Substitutions in a minibinder against an archaeal DNA lyase

The target was the DNA-(apurinic or apyrimidinic site) lyase from unclassified Theionarchaea.

Target sequence: MHHIQLEQPFHLDHTLDSGQVFRWHKNGHVWEGIVNGELIQISQNGSIHCNCNEGFLSTYFRLNDDLDTILSSIDKDENIHKAITALYGLRLVRQDPWECLISFICSSFNNVPRIKLIVENLSREFGTKFHQGYTFPAPEALARASVKELRKCGLGYRDKYILETAQIITSGLDLKKLKSLSYEKAKETLLELPGVGQKVADCVCLFSLDKLEAFPCDVNIQKCVNRFYGPCTNVRAFGREYFGEYAGYANHYLFHYHRLYRTR

Starting minibinder sequence: MKSFSYPFGFALYAVIFGLKEELKLLMEAYGLSKEEREVFEKEAEKMSDEEKEEFRKKYGPEFKRLIKYLRKTKKKYRKRR

Predicted structure:
């Protein structure tokens, strides 16, 4: 058991409930997930209580990012200021690039609960049993799957994208090496993958490859930008230019803020 | 129902613990009206002492950090906005 005192703002619930990760579940006061081959149990009660080592948590939750400085740099107007104030302590996570890629290929035309279900089904069918759940499937496991098996997981026509992408990865494309490339080159590589368009590529860059300038744009972010900043034909370029090197934090604060209020 | 408290849990915190100046900062940042403040007051009235103490533990440290952040930000950007 580890007990971590926080030097910088961090809000566990906002972070894990923001639609950037899909394999965490909350039981009472405790979040639980099977992440990078480990069972993680984590809660926040003034400080962080966790069954895993501090090094993993600091990396995964970006606890060494100077969040106040980051937020100050993007806090440019009343619209982002509302989101920052409401969601203060929300951090981008640093997730495994493979899991991130598959999760966001599954995100097209899907809401967050639907993505969670699909990813859970993939893990159950192709992952390894581990405690009361399953590990995320290795690329090799998905590369050997039949289309029929993949469709059973609720993928629909995405079954072909998942299969072909897994085969490309097992053939030697090392996603972790994309971290050392520029944002532009990493994104260019991702765009060559089946089922990966602009939004998916930017999500993978942002949430798994440390490209914090990435500004993923879906229908909801487009509407948000049009509403707050006026009609915009290239929202991704606008977001990077307007918010700068931490545009991804701005993106995710706006995304989660608008998701919470959109249903009303 | 809980959507009025989330993500506005910090405003509810300020109401529960009588933090009038901090509440003013939060309401200005949120762009919320006087009527919307009353919603938090009603929610606070419904809470037991045990629920309030759980709320203090959950939001207290981050509340302090947020207030410090808002005071710095208000000073920096007020005249330009």
């Amino acid at each position: 058991m580890h007990h971590i005192q926080l030097e910088q703002p961090f809000h566990l619930d906002h972070t894990l409930d923001s639609g950037q990760v899909f394999r965490w579940h909350k039981n009472g006061h405790v979040w639980e997930g099977i992440v990078n081959g480990e069972l993680i149990q984590i809660s926040q009660n003034g400080s962080i209580h966790c069954n895993c080592n501090e090094g993993f948590l600091s990396t995964y939750f970006r606890l060494n990012d100077d969040l106040d400085t980051i937020l100050s740099s993007i806090d440019k107007d009343e619209n982002i200021h509302k989101a920052i104030t409401a969601l203060y302590g929300l951090r981008l996570v640093r997730q495994d690039p493979w899991e991130c890629l598959i999760s966001f290929i599954c995100s097209s035309f899907n809401n967050v609960p639907r993505i969670k279900l699909i990813v859970e089904n993939l893990s159950r069918e192709f992952g390894t049993k581990f405690h009361q759940g399953y590990t995320f499937p290795a690329p090799e496991a998905l590369a050997r799957a039949s289309v029929k098996e993949l469709r059973k997981c609720g993928l629909g026509y995405r079954d072909k994208y998942i299969l072909e992408t897994a085969q490309i990865i097992t053939s030697g494309l090392d996603l972790k090496k994309l971290k050392s490339l520029s944002y532009e080159k990493a994104k260019e590589t991702l765009l060559e993958l089946p089922g990966v368009g602009q939004k998916v590529a930017d999500c993978v860059c942002l949430f798994s490859l440390d490209k914090l300038e990435a500004f993923p744009c879906d229908v909801n972010i487009q509407k948000c930008v049009n509403r707050f900043y006026g009609p915009c034909t290239n929202v991704r370029a606008f977001g990077r230019e307007y918010f700068g090197e931490y545009a991804g934090y701005a993106n995710h604060y706006l995304f989660h803020y608008h998701r919470l209020y959109r249903t009303r | 129902m809980k959507s009025f408290s989330y993500p506005f849990g910090f405003a509810l915190y300020a109401v529960i613990f009588g933090l009038k100046e901090e509440l003013k900062l939060l309401m200005e940042a949120y762009g919320l009206s006087k009527e919307e403040r009353e919603v938090f007051e009603k929610e606070a009235e419904k809470m037991s002492d045990e629920e309030k103490e759980e709320f203090r533990k959950k939001y207290g440290p981050e509340f302090k950090r947020l207030i410090k952040y808002l005071r710095k930000t208000k000073k920096k950007y007020r005249k330009r906005r």

All structures and effects on binding described here were computed, and would have to be checked by experiment.

In the first step, F10R and E62K were introduced into the starting design, and predicted affinity was much lower. The binder's Phe10 had rested against target Tyr88, while its Glu62, in helix 4, had lain against target Pro9 and Phe10 and hydrogen-bonded to the latter's backbone. The variant could not be placed reliably on the target. Losing either an aromatic contact or a hydrogen-bond acceptor could have been responsible, and the starting design remained the running best.

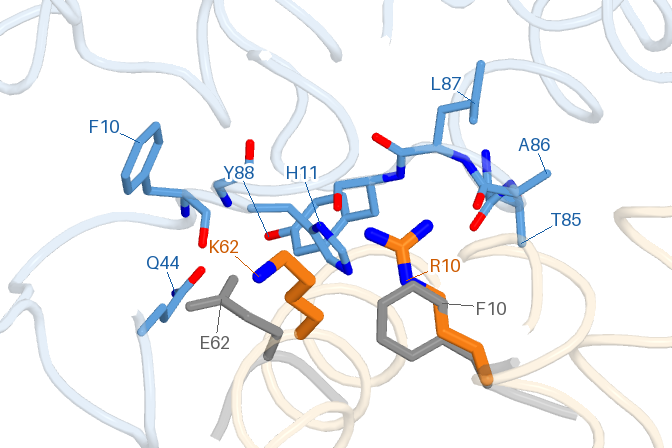
Binder substitutions F10R and E62K are overlaid on the earlier pose near target Phe10, His11 and Tyr88, with old side chains in gray, new ones in orange and target residues in blue. The close-ups each come from a single predicted structure, whose polar contacts are dashed; some don't hold up in repeat predictions, and the text doesn't count them.

The next step combined R65E with L70A, and the modelled interface deteriorated sharply. Binder Arg65 had hydrogen-bonded to the backbone of target Leu6 and lain along Leu6, Gln8, Pro9 and Tyr88; binder Leu70 had touched target Thr85. No dependable arrangement emerged for the new side chains. A glutamate side chain cannot donate arginine's hydrogen bond, and alanine offers less nonpolar surface than leucine, so both may have contributed.

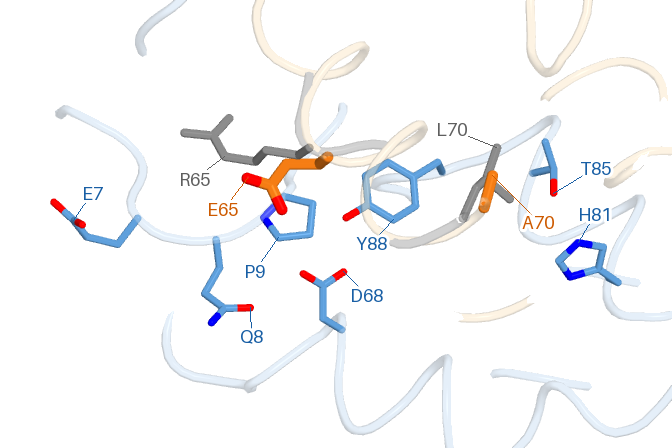
R65E and L70A are overlaid on the earlier pose beside target Gln8, Pro9, Thr85 and Tyr88.

With E62K and Y69F, predicted affinity was far lower than for the running best. Binder Tyr69 had nestled among target Leu71, Ser72, Ile84 and Tyr88, with hydrogen bonds to Asp75 and the Leu71 backbone. Phenylalanine retained the ring but lacked the hydroxyl for those bonds, while lysine again replaced the glutamate that had engaged the target's Phe10 backbone. The variant's position was uncertain, and the two effects could not be separated.

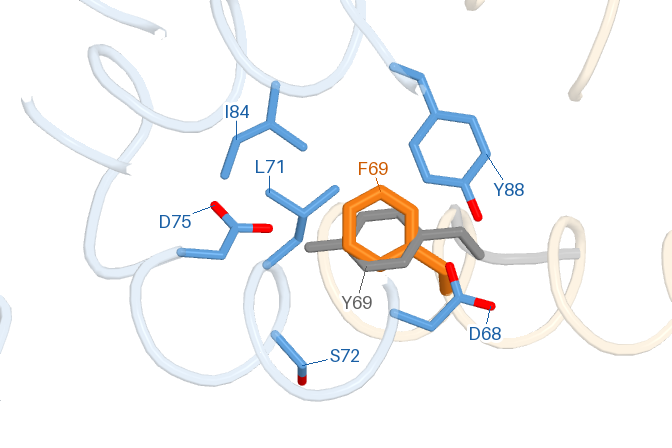
Y69F is shown among target Leu71, Ser72, Asp75, Ile84 and Tyr88.

Pairing S3L with L66V gave lower predicted affinity. Binder position 3, in the N-terminal loop, made no persistent contact as either serine or leucine. Leu66 in helix 4 had reached both Thr85 and Tyr88 of the target, whereas the shorter valine reached only Tyr88, a plausible source of the decline. Elsewhere, target Asn45 lost its contact with binder Lys57 and gained a hydrogen bond with the backbone of binder Lys58. Neither substitution was kept.

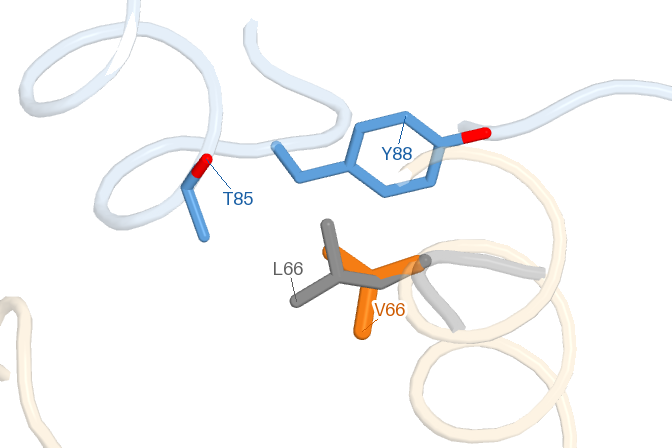
L66V is shown beside target Thr85 and Tyr88.

After P61V and Y69L, the modelled interface deteriorated severely. Binder Pro61 had sat against target Gly46, and Tyr69 had supplied both ring packing and hydrogen bonds. The variant had no well-defined binding mode. Leucine could not have reproduced the tyrosine's bonds to target Leu71 and Asp75, although an effect of the valine could not be excluded.

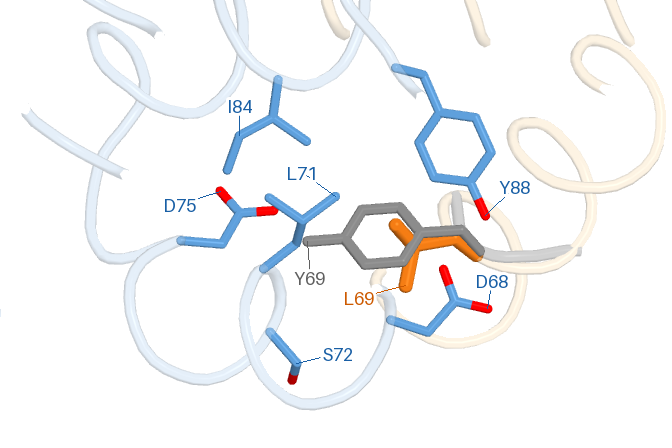
Y69L is overlaid on the earlier pose among target Leu71, Ser72, Asp75, Ile84 and Tyr88.

The single substitution L66M made predicted affinity much lower. Where leucine had fitted against target Thr85 and Tyr88, methionine yielded no trustworthy model of the complex. Since both side chains are nonpolar, the result suggested that shape mattered here, and that a longer, more flexible chain was a poor match for this surface.

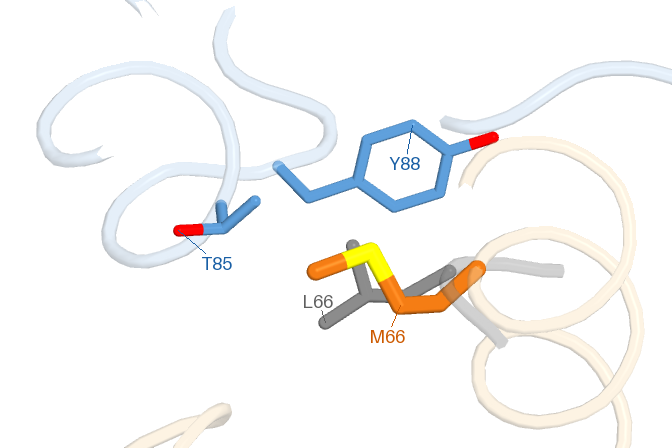
L66M is shown with target Thr85 and Tyr88.

E62D and L66I came next, and predicted affinity was again far lower. The new contacts could not be established. Both substitutions preserved chemistry while altering geometry: aspartate is one carbon shorter than glutamate, and isoleucine branches nearer the backbone than leucine. Either the hydrogen bond to target Phe10 or the fit against target Thr85 and Tyr88 may have suffered.

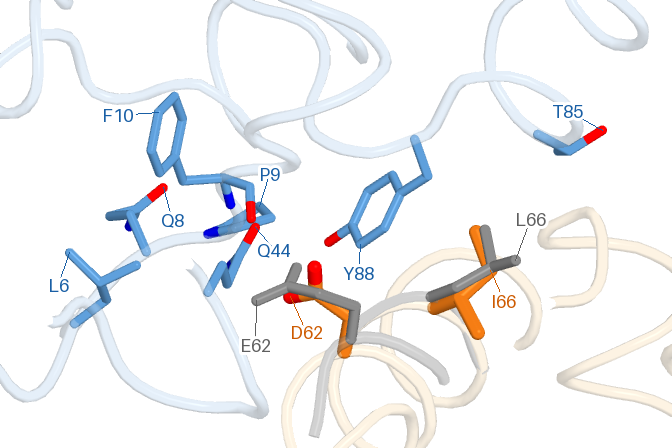
E62D and L66I are shown near target Pro9, Phe10, Thr85 and Tyr88.

When P7I accompanied R65V, the modelled interface deteriorated greatly. Binder Pro7 had touched target Ala86, Leu260 and Tyr261, and the variant could not be positioned with confidence. Valine lacks both the reach of Arg65 and its capacity to bond to the target's Leu6 backbone, which offered one explanation; a bulkier residue in the binder's loop offered another.

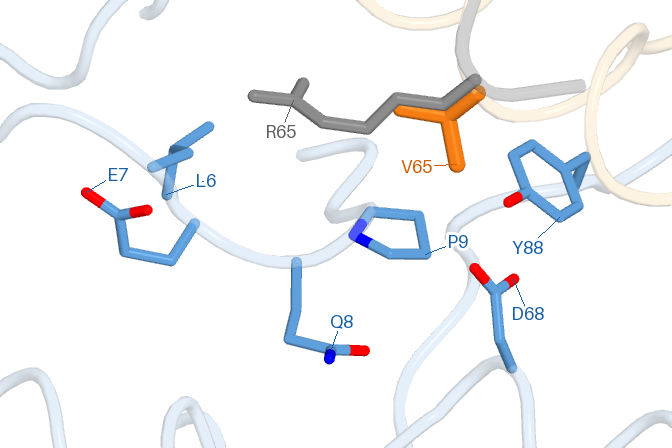
R65V is overlaid on the earlier pose near target Leu6, Gln8, Pro9 and Tyr88.

Predicted affinity with Y59K and R65A was much lower. Binder Tyr59 had only grazed target His11, whereas Arg65 had been extensively engaged. Trimming the arginine to a methyl group therefore seemed the likelier cause, but it was not tested alone, and no reliable structure was obtained.

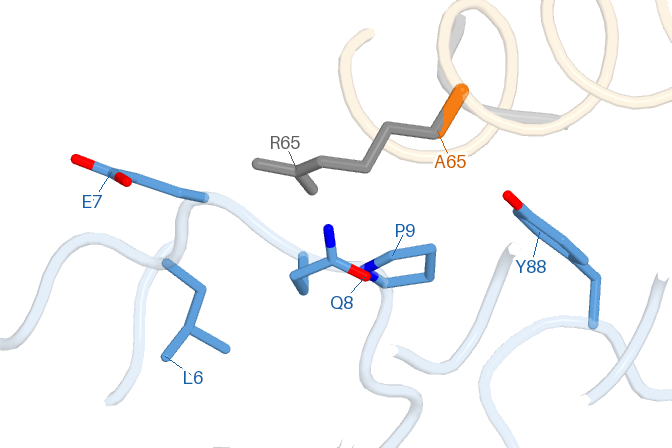
R65A is shown near target Leu6, Gln8, Pro9 and Tyr88.

The step that made L26N and P61A brought a steep deterioration of the modelled interface. Binder Leu26 had made only marginal contact with target Thr85, and Pro61 had met target Gly46. These modest contacts did not explain why the variant lacked a settled position. A polar asparagine in helix 2 might have disturbed the binder's own packing.

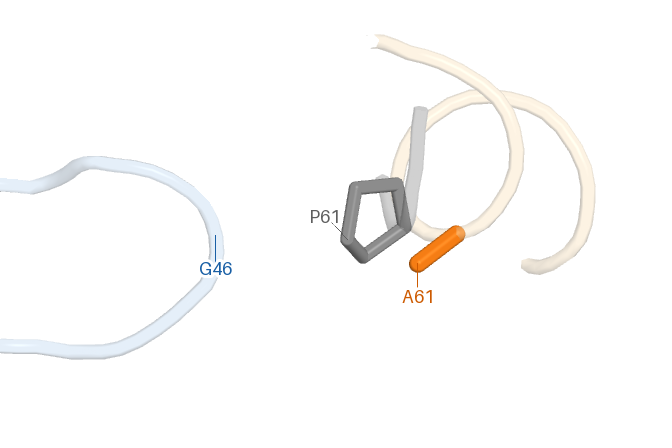
P61A is shown beside target Gly46.

R65F, made alone, gave lower predicted affinity. The phenylalanine lay against target Glu7, Gln8, Pro9 and Tyr88, and its backbone still hydrogen-bonded to Tyr88, but the bond to target Leu6 was gone. So were the backbone bond between binder Lys57 and target Gly46 and the salt bridge between binder Lys58 and target Asp13. A large ring apparently replaced much of arginine's packing but not its polar role. The starting design was still the running best.

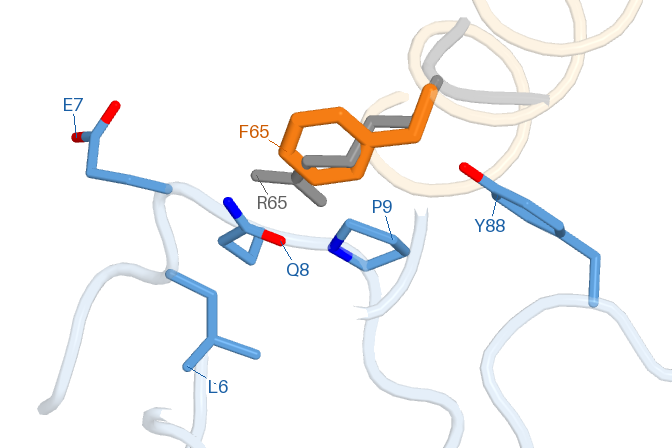
R65F is shown with target Leu6, Glu7, Gln8, Pro9 and Tyr88.

S5T, also made alone, gave higher predicted affinity. Neither serine nor threonine at this binder loop position held a lasting contact with the target. Nearby, however, binder Tyr6 gained a hydrogen bond to target Asp17, and binder Phe8 came against target Ala86. The branched threonine may have biased the loop toward a shape that presented these neighbors better. This variant became the running best.

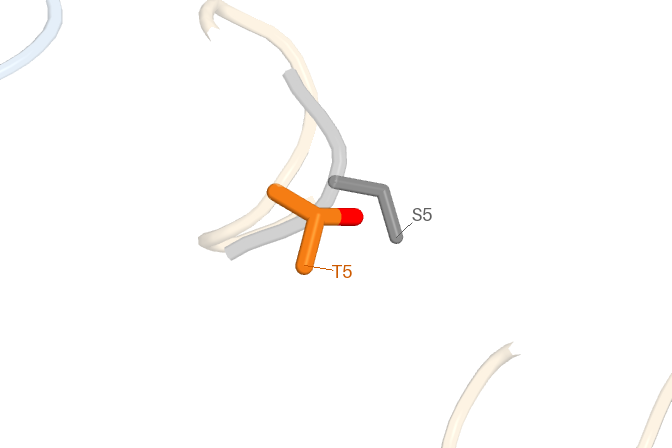
S5T is shown on the binder, with no target residue near enough to be drawn.

P61Q and E62N were then added, and the modelled interface improved. Gln61 only brushed target Gln5 and Gly46, where proline had sat against Gly46. Asn62 preserved the hydrogen bond to the target's Phe10 backbone without the glutamate's packing, and binder Phe8 lost a contact with target Tyr257. The contacts thus did not account for the gain, although they indicated that the bond at position 62 needed no negative charge. Both substitutions were carried forward with S5T.

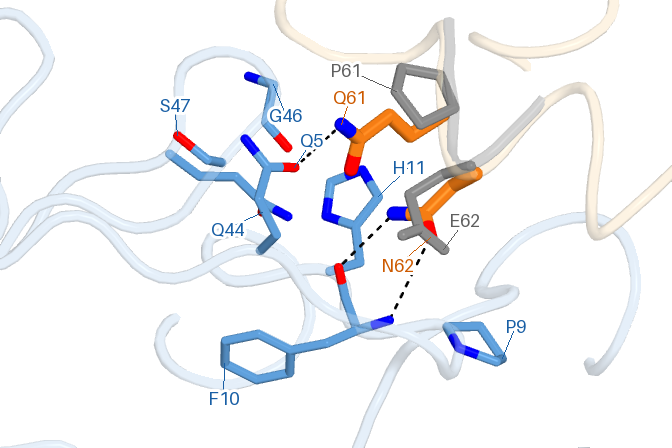
P61Q and E62N are shown near target Gln5, Pro9, Phe10 and Gly46.

With P7G and Y30L on that background, predicted affinity was higher. Binder position 7 exchanged proline's contact with target Leu260 for a backbone hydrogen bond to target Tyr261. Leu30 retained the tyrosine's packing against target Thr85 and Ala86, and its backbone bonded to target Arg264. In addition, the backbone of binder Phe4 bonded to target Tyr261, binder Phe8 met target Arg264, and binder Phe10 met target His11. A more flexible loop, a smaller side chain in helix 2, or both may have allowed a closer fit to the target's C-terminal end. The pair joined the running best.

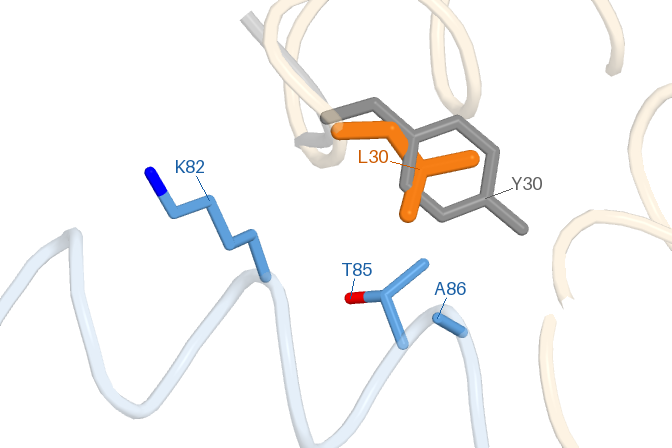
Y30L is shown beside target Lys82, Thr85 and Ala86.

L66V and K76R followed, and the modelled interface deteriorated sharply. As before, Val66 kept its contact with target Tyr88 but lost Thr85. Arg76 hydrogen-bonded to target Ser72, whose backbone the lysine had engaged. Binder Phe4 lost its bond to target Tyr261, and binder Phe10 and Thr73 parted from target His11 and His81, respectively. The repeated loss at Thr85 pointed toward the valine, though it was never tested alone. Both substitutions were discarded.

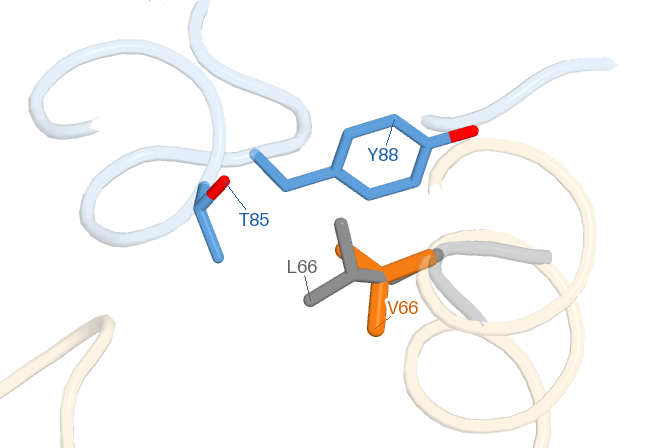
L66V is shown next to target Thr85 and Tyr88.

The best design overall carried S5T, P7G, Y30L, P61Q and E62N. Its predicted affinity was much higher than that of the starting design, and its interface was modelled with confidence.

Final sequence: MKSFTYGFGFALYAVIFGLKEELKLLMEALGLSKEEREVFEKEAEKMSDEEKEEFRKKYGQNFKRLIKYLRKTKKKYRKRR

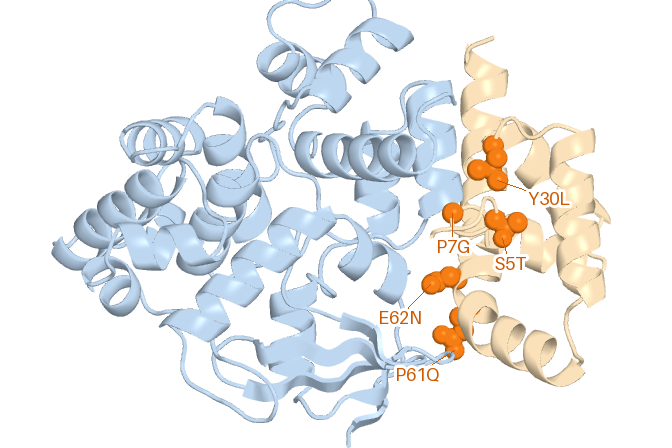
The whole final complex is shown with the target in pale blue, the binder in pale orange and the side chains that differ from the start as orange spheres.

Overall, the predictions favored a binder anchored by helix 4. They preferred leucine at position 66 to span target Thr85 and Tyr88, and arginine at 65 to combine packing with a bond to the target's Leu6 backbone; single substitutions supported both preferences. Paired substitutions suggested keeping tyrosine at 69 for its bonds to target Leu71 and Asp75, and a partner for the target's Phe10 backbone at 62, best supplied by asparagine alongside Gln61. Outside that helix, the models favored threonine at 5 and glycine at 7 together with leucine at 30, leaving the binder's aromatic loop residues against target Asp17, Tyr261 and Arg264. They argued against methionine or beta-branched residues at 66 and against replacing Arg65 and, less directly, against lysine or aspartate at 62 and loss of the hydroxyl at 69.